Target, the bacterial toxin Doc (death on curing protein): MILVWLPSADVTRYLQLDYIANDNPLAAIEQDIEIENQVDLLLEQPNMGRPGRVVTTRELVIGRTSFIVAYRIKNQRIEILRVLHGSQQWPKNMKAMLEVPKIDLQ

Starting binder, a nanobody (VHH): QVQLVESGGGMVQPGGSLRLSCAASGFTIRSSIMSWVRRAPGKGPEWVSYISSGTGFTLYADSVKGRFTISRDNAKNTLYLQMNSLKPEDTALYYCARPGQSLGSPGYWGQGTQVTVSS

This is the structural model for those sequences.
């Protein structure tokens, strides 16, 4: 079983960290380490997250943060779909879950 | 087994530049959070720069912002720190690290490479 960060997850992870870092760069780093370490546990326990709000997804609550990581298990892959803040509006379906937000980095 | 090997340090005059390299083996550098940490003589560890896995979100300590650039070459599995406009206070032993539980407690780090900035 392998773990893959999809583009939607990479970009949402970036945006969440960038938002925190504007006020508290060290907090952004500490929370990113929590995301990385806790998501990596899925390699040992793929089903440790709860059944997700979107059909076929699972949700991993990231302890010591307000983040929830949406993922799925597909074709011997753990696919990380999105990094979400627990208070934000949830994606309605898989299409919205996989949507890649635009980053204005030009 | 995980190994991190730093290189590229040396002596340089103030205002000079160096590029540090960190060759990684036993894991894929693109798939890991990586950082640079330094220890000046008689001082504890100070984080310098940070790069997240995936998209490459980066952060810098205020003391090096605008002068240092972290990057990686996934094809060579190597992390870099480009250091420009070096100052005497940048003199330190520089480590690349793969964090464990926090920046101050790396799970893995290399032997370090010495950077000395003096006139």
């Amino acid at each position: 079983m392998i773990l893959v960060w999809l583009p939607s997850a990479d970009v949402t992870r970036y945006l969440q960290l960038d938002y925190i870092a504007n006020d508290n760069p060290l907090a952004a780093i500490e929370q990113d380490i929590e995301i990385e370490n806790q998501v990596d546990l899925l390699l040992e326990q793929p089903n440790m997250g709860r059944p997700g709000r979107v059909v076929t997804t699972r949700e991993l609550v990231i302890g010591r943060t307000s983040f929830i990581v949406a993922y799925r298990i597909k074709n011997q892959r753990i696919e990380i779909l999105r990094v979400l803040h627990g208070s934000q509006q949830w994606p309605k379906n898989m299409k919205a879950m996989l949507e890649v937000p635009k980053i204005d980095l030009q | 087994q995980v190994q991190l090997v730093e290189s590229g340090g040396g002596m340089v005059q103030p205002g000079g530049s160096l590029r540090l390299s960190c060759a990684a083996s036993g894991f894929t550098i693109r798939s890991s959070i990586m950082s640079w940490v330094r220890r000046a003589p008689g001082k504890g560890p100070e984080w310098v720069s940070y790069i997240s896995s995936g998209t490459g979100f980066t952060l810098y300590a205020d003391s090096v912002k605008g002068r240092f650039t972290i990057s990686r070459d996934n094809a060579k599995n190597t992390l870099y720190l480009q250091m420009n406009s070096l100052k005497p206070e940048d003199t330190a032993l520089y480590y690349c690290a793969r964090p464990g539980q926090s920046l101050g407690s790396p799970g893995y780090w290399g032997q370090g490479t010495q950077v000395t900035v003096s006139s």

The site is a mostly helical face of Doc, running from about D10 to N37. It mixes hydrophobic side chains (Y14, L17, A21, P25, L26, I29, I33) with charged and polar ones (D10, R13, D18, E30, D32, E36, N37). Numbering is sequential along each chain and follows no antibody scheme. All structures and effects on binding here are computed predictions, not measurements.

In the starting design, CDR2 makes most of the contacts. Its Y50 lies against Doc I29 and D32 and hydrogen bonds to D32, while S52 and S53 bond to Doc R13 and, respectively, D32 and E36. Binder T55 meets Doc D10, F57 covers Doc Y14, L17 and D18, and L59 rests on Doc A21, P25 and I29. CDR1 contributes I33, the framework W47, and CDR3 P99, G100 and L103. Every substitution below is in the binder.

## Variant 1: T55I

T55I is predicted to improve binding. The threonine in CDR2 reaches only Doc D10, whereas isoleucine also meets V11 and Y14. It keeps the beta branch but replaces the hydroxyl with more hydrocarbon, which probably suits those two largely nonpolar neighbours. This variant becomes the current lead.

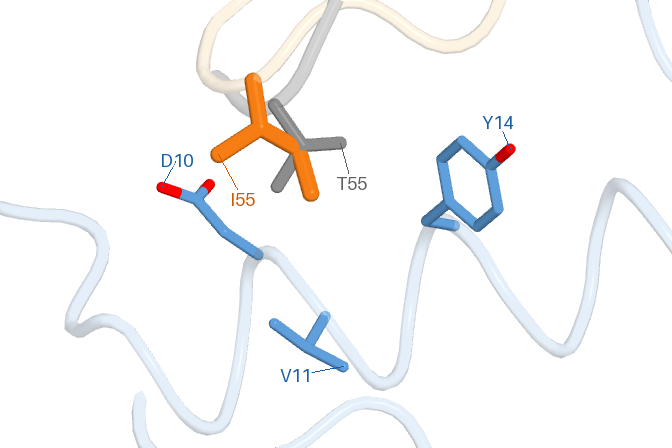
T55I, with the old side chain in gray, the new one in orange, and Doc D10, V11 and Y14 in blue. Throughout, dashed lines are the polar contacts of just the one model drawn; the description keeps to bonds found in a majority of the models.

## Variant 2: I33V/G54N

Once I33V/G54N is in the sequence, affinity is expected to be higher. In CDR1, the shorter valine keeps Doc E36 but lets go of Doc D32 and I33, and binder Y50 picks up contact with that isoleucine. In CDR2, glycine only grazes Doc D10, while asparagine brushes W5 and R13 too. Binder I55 loses Doc V11. The gain may come from this repacking, but neither substitution can be credited alone. Both are carried forward.

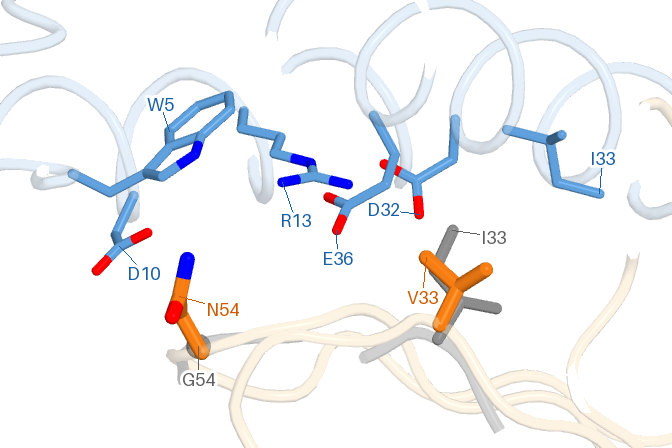
I33V/G54N with Doc W5, D10, R13, D32, I33 and E36.

## Variant 3: G100M

G100M seems to diminish predicted affinity. This CDR3 position hydrogen bonds to Doc N37 through its backbone, and methionine keeps that bond without adding a contact. The contacts don't explain the loss, though the loop may need glycine's small size or conformational freedom. The current lead stays.

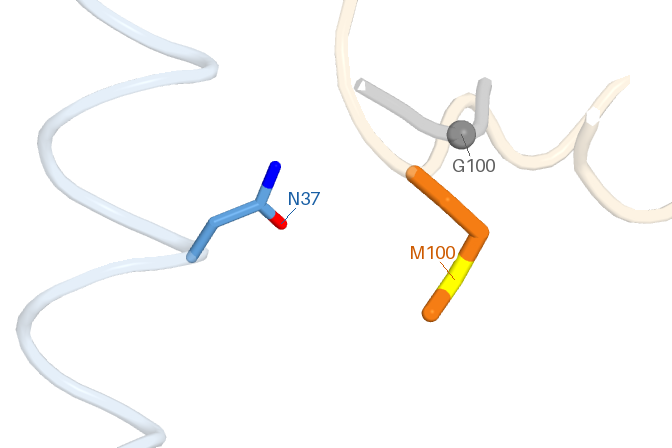
G100M beside Doc N37.

## Variant 4: Q101D/G104F

Modelling suggests that Q101D/G104F enhances recognition of the target. Both positions are in CDR3. Glutamine skims Doc I33, E34 and N37, and aspartate adds only a faint contact with E30. Neither glycine nor phenylalanine at 104 engages Doc consistently. Nothing here accounts for the gain, especially with a new acid near acidic target residues, so an effect on loop shape is only a guess. The pair joins the current lead.

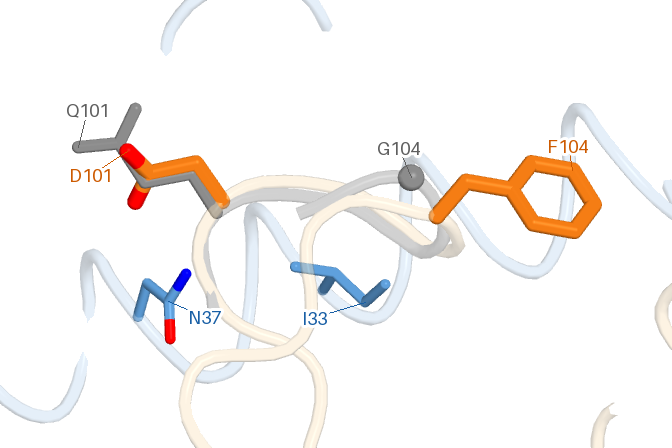
Q101D/G104F with Doc I33 and N37.

## Variant 5: G100M

On this updated CDR3, G100M behaves in the model as a severely compromised binder. Again the backbone bond to Doc N37 survives and the side chain gains nothing. The penalty appears in both loop sequences, which suggests a problem with position 100 itself. Glycine stays.

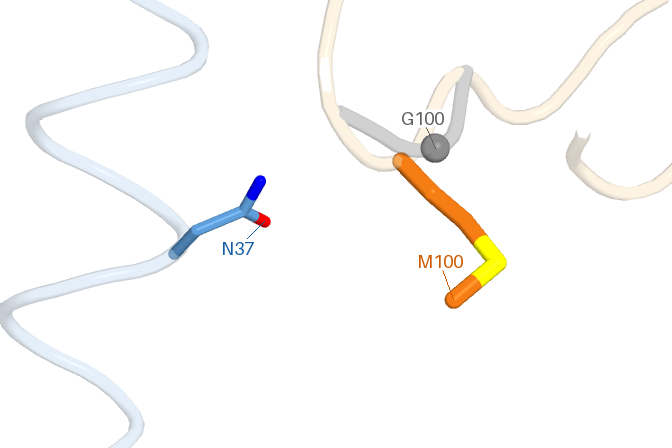
G100M and Doc N37 in the updated design.

## Variant 6: P99L

P99L is predicted to weaken binding sharply. Leucine still sits against Doc I33, as proline does, but two other contacts of the current lead disappear: binder Y50 against Doc I33, and a backbone hydrogen bond from binder L103 to Doc E30. Proline's ring restricts the backbone, so it plausibly holds CDR3 in a shape that supports its neighbours. It is retained.

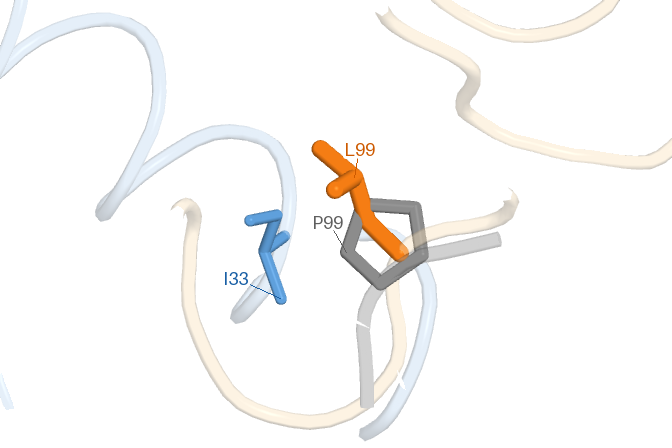
P99L next to Doc I33.

## Variant 7: Y50L

With Y50L in place, expected affinity is much lower. The CDR2 tyrosine does two jobs, lying across Doc I29, D32 and I33 and hydrogen bonding to D32. The variant cannot be placed on Doc with confidence, so there are no new contacts to read. Leucine is shorter and has no hydroxyl, so hydrophobicity alone is probably insufficient here. It is dropped.

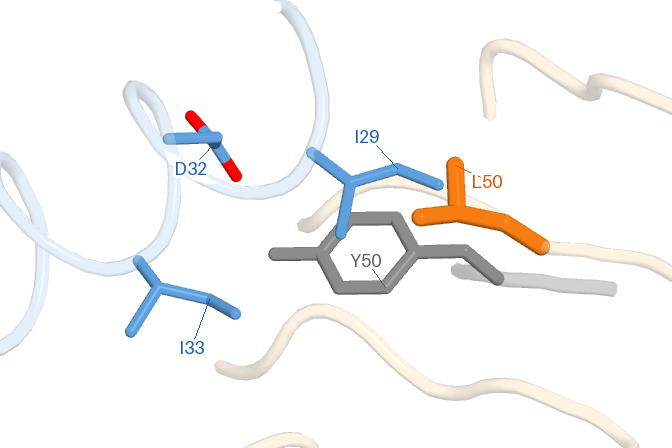
Y50L with Doc I29, D32 and I33.

## Variant 8: S32M/I55E

S32M/I55E seems to cut predicted affinity drastically. In the current lead, S32 of CDR1 grazes Doc E36 and I55 rests on Doc D10. The variant has no reliable binding geometry. A glutamate beside D10 would bring like charges together, which is a reasonable suspect, but the methionine may share the blame. Neither is kept.

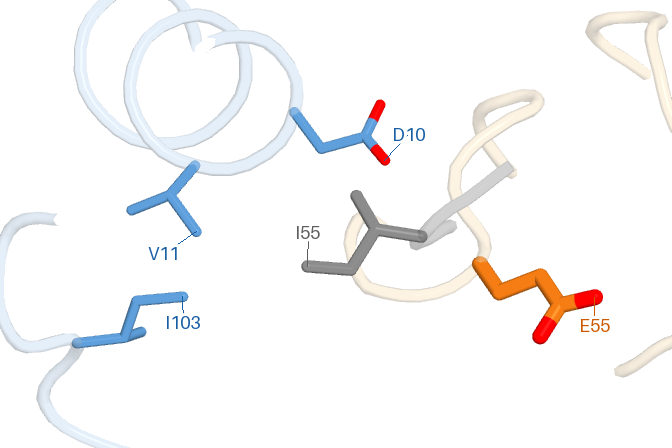
I55E, overlaid on the earlier design's pose, with Doc D10, V11 and I103.

## Variant 9: L59D

The model suggests that L59D strongly hinders recognition of Doc. This CDR2 leucine covers a nonpolar patch made of Doc A21, P25 and I29, and with aspartate no convincing complex emerges. Burying a carboxylate there would likely cost it its water shell and offer no polar partner in return. The current lead is unchanged.

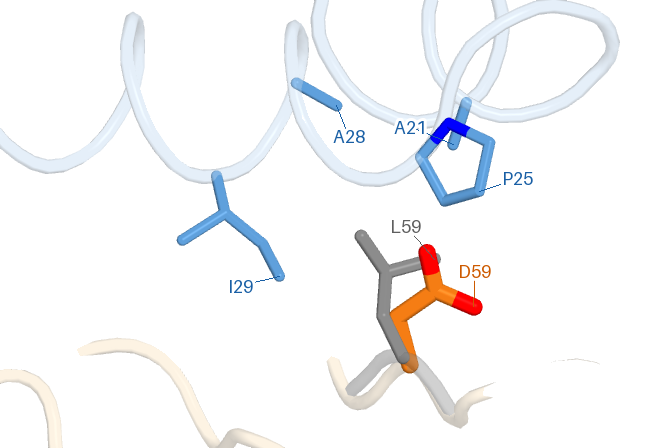
L59D superimposed on the earlier pose, with Doc A21, P25, A28 and I29.

## Variant 10: S32R/S102R

S32R/S102R is modelled as a binder roughly equivalent to the current lead. Where binder S32 only brushes Doc E36, arginine forms a salt bridge with Doc D40. Hydrogen bonds also appear from the binder's V33 backbone to Doc E36 and from its N54 to Doc D10. In CDR3, position 102 stays at the fringe of Doc E30 and I33 with either residue.

The cost of desolvating and ordering long charged side chains may cancel what the new bonds offer. The pair is not carried forward.

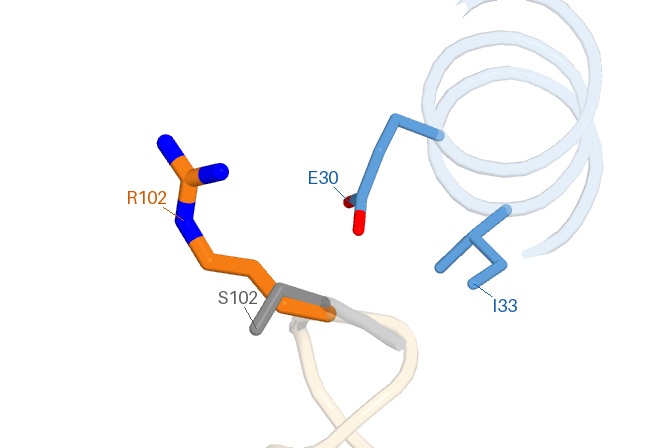
S102R near Doc E30 and I33.

## Variant 11: L103W

L103W weakens predicted binding. The CDR3 leucine leans on Doc I29 and bonds to E30 through its backbone, while tryptophan holds no consistent contact with the target. The indole may be too bulky for that space, so that the backbone bond is lost along with the packing. Leucine stays.

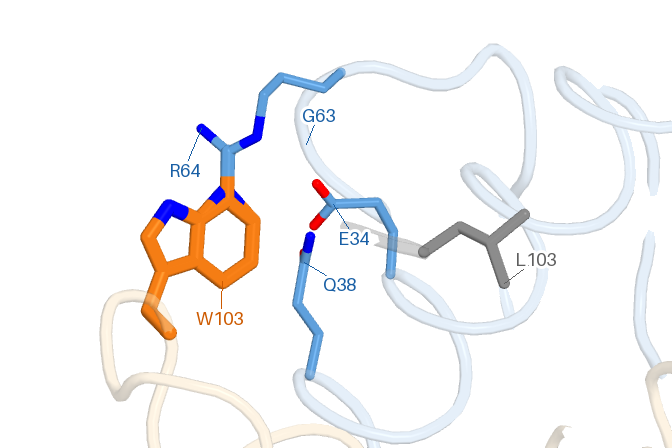
L103W, with the old binder laid onto the new pose, and Doc E34, Q38, G63 and R64.

## Variant 12: L59V/L103N

Once L59V/L103N is introduced, computed affinity is lower. Valine keeps Doc P25 and I29 but no longer reaches A21. Asparagine gives up Doc I29 and the backbone bond to E30, which it now only grazes. Binder N54 gains a hydrogen bond to Doc D10, and binder F57 and S102 gain contact with Doc A28 and E30, respectively. These apparently fail to make up for the two leucines, and the pair is discarded.

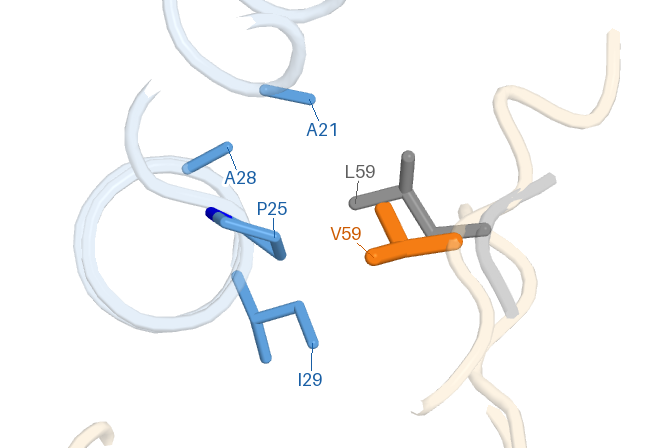
L59V with Doc A21, P25, A28 and I29.

## Variant 13: N54I/I55H

N54I/I55H appears to reduce modelled affinity greatly. In the current lead, N54 sits against Doc W5 and I55 against Doc D10, but the variant yields no trustworthy placement. Reversing the polar and nonpolar character of these adjacent residues may disturb the CDR2 turn, although their effects cannot be separated. Neither is adopted.

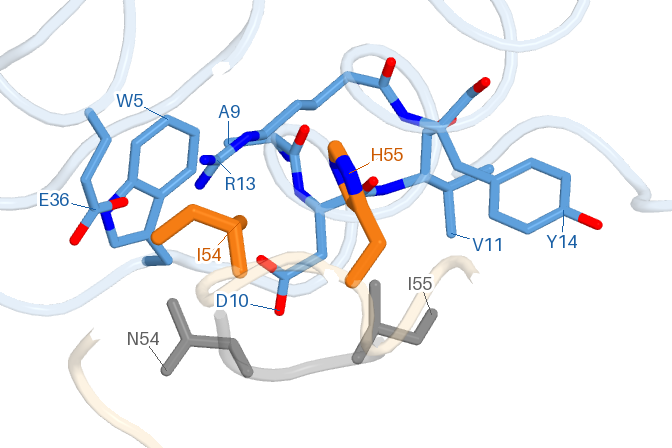
N54I/I55H laid onto the earlier pose, with Doc residues including W5, D10, R13 and Y14.

## Variant 14: N54Y/G100R

The prediction is that N54Y/G100R badly impairs recognition of the target. Tyrosine preserves the contact with Doc W5, and arginine the backbone bond to Doc N37. However, binder Y50 loses Doc I33 and binder L103 loses its bond to Doc E30, just as with P99L. That resemblance and the G100M results point toward a disturbed CDR3, without clearing N54Y. The current lead stands.

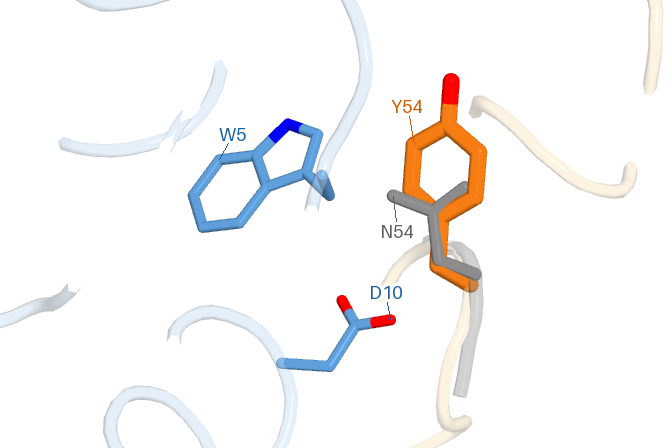
N54Y with Doc W5 and D10.

## Variant 15: L59P/L103D

L59P/L103D comes out of the modelling as a far poorer binder. Both original leucines touch Doc I29, from CDR2 and CDR3, and without them the binding mode is uncertain. Proline could distort the strand around position 59, while aspartate would put a negative charge near Doc E30. Either might be enough, and both are left out.

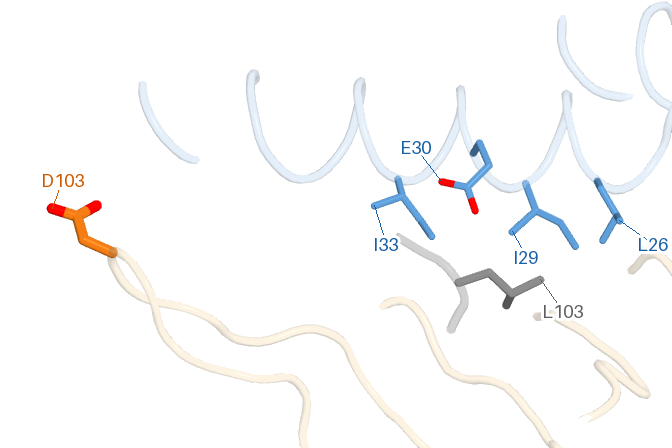
L103D overlaid on the earlier pose, with Doc L26, I29, E30 and I33.

## Variant 16: I55S/T58K

I55S/T58K is expected to weaken binding greatly. Serine loses the isoleucine's hold on Doc D10, and position 58 makes no lasting target contact as threonine or lysine. Binder N54 gains a hydrogen bond to Doc D10, but binder F57 loses Doc D18. A need for nonpolar bulk at 55 would fit the T55I result, though the lysine could act indirectly on CDR2. Neither is kept.

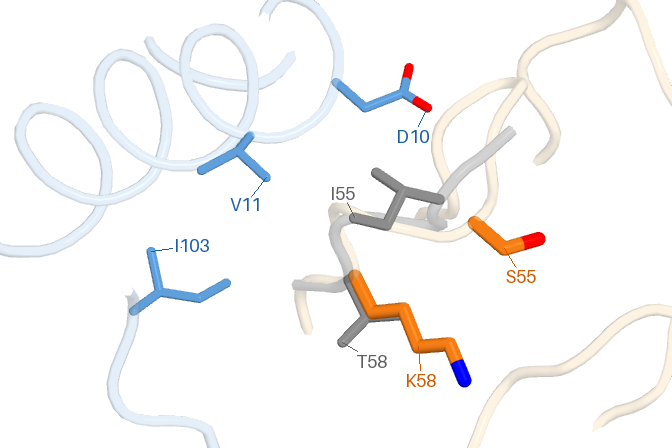
I55S/T58K with Doc D10, V11 and I103.

## Variant 17: F57N/L103Y

With F57N/L103Y in the sequence, predicted affinity is far lower. No dependable complex is obtained, so only the old contacts can guide us. Asparagine is unlikely to replace the phenyl ring spread over Doc Y14, L17 and D18. Tyrosine may fit poorly beside Doc I29, as suspected for tryptophan at the same position. The pair is set aside.

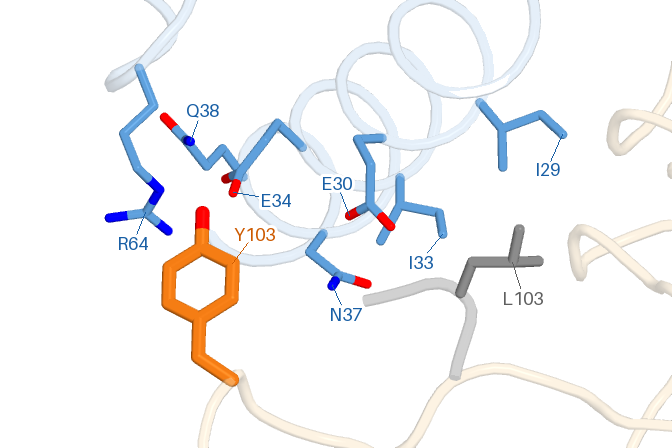
L103Y placed on the earlier pose, with Doc residues including I29, E30, I33 and E34.

## Variant 18: Y50H/L59N

Y50H/L59N seems to erode computed affinity severely. Both substitutions put more polar side chains over the patch around Doc I29, and the model cannot settle on a placement. Histidine probably falls short of the tyrosine's hydrogen bond to Doc D32, and asparagine is a poor chemical match for Doc A21 and P25. Their separate costs are unknown, and neither is taken up.

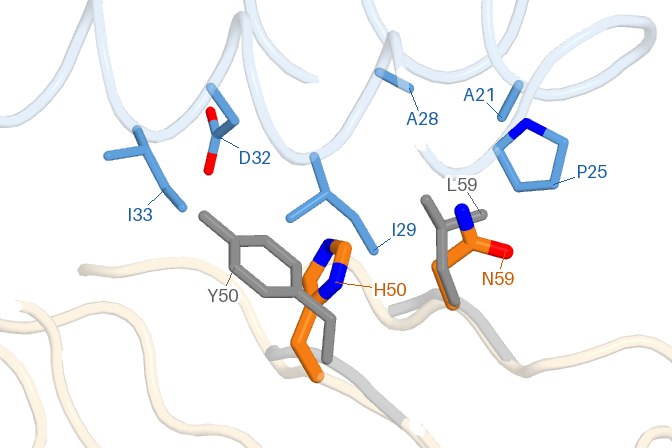
Y50H/L59N superimposed on the earlier pose, with Doc A21, P25, A28, I29, D32 and I33.

## Variant 19: G100L

Modelling suggests that G100L greatly hinders recognition of Doc. The backbone bond to Doc N37 persists, so the direct contacts again offer no explanation. As leucine and methionine each do harm alone, the simplest inference is that this part of CDR3 cannot accommodate a large side chain. Glycine is retained.

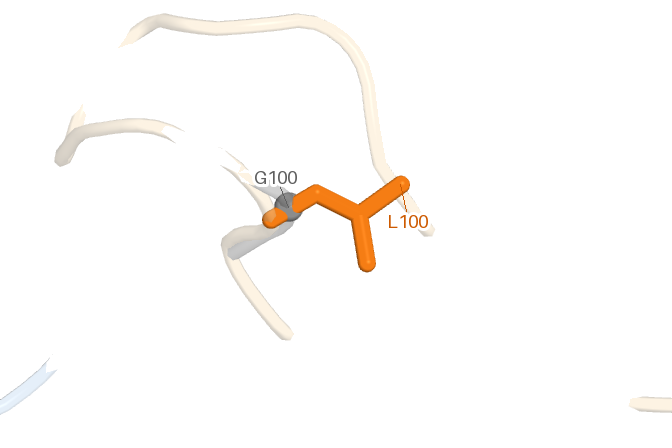
G100L, with no Doc residue close enough to be drawn.

## The best design and what Doc wants

The best design overall is variant 4, which carries I33V/G54N/T55I/Q101D/G104F. It is predicted to bind far better than the starting nanobody, with moderate confidence in the modelled interface.

Final sequence: QVQLVESGGGMVQPGGSLRLSCAASGFTIRSSVMSWVRRAPGKGPEWVSYISSNIGFTLYADSVKGRFTISRDNAKNTLYLQMNSLKPEDTALYYCARPGDSLFSPGYWGQGTQVTVSS

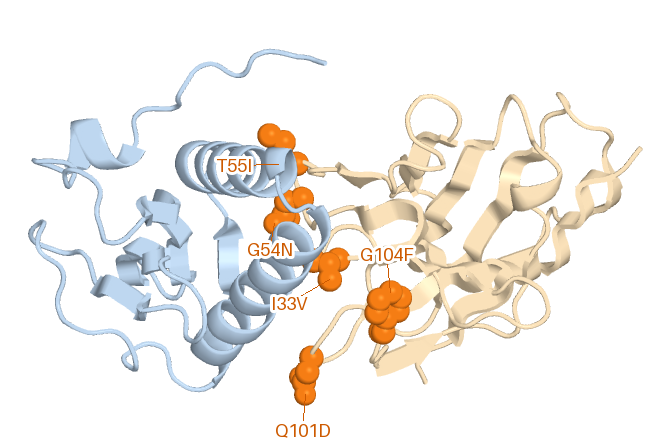
The whole final complex, with Doc in pale blue, the binder in pale orange, and side chains that differ from the start as orange spheres.

The predictions favor a binder that covers Doc's nonpolar patch around I29 with hydrophobic side chains of suitable size. Binder W47, Y50, L59 and L103 all converge there, while F57 extends the cover to Doc Y14 and L17. Tyrosine suits position 50, apparently because it combines packing with a hydrogen bond to Doc D32, and leucine is the preferred residue among those tried at 59 and 103. The small hydroxyl side chains of binder S52 and S53 supply bonds to Doc R13, D32 and E36, although they, like W47, are never varied.

At the edge of the site, the predictions favor isoleucine at binder position 55, the only gain traced to a single substitution. I33V/G54N and Q101D/G104F are supported only as pairs. In CDR3, P99 and G100 are worth keeping, probably for the loop shape they allow.

The changes to avoid are large side chains at binder position 100, leucine at 50 or 99, aspartate at 59 and tryptophan at 103. Paired substitutions also argue, less directly, against polar replacements at 55, 57, 59 and 103. Although this face of Doc is acidic, adding arginines at binder positions 32 and 102 together brings no predicted gain.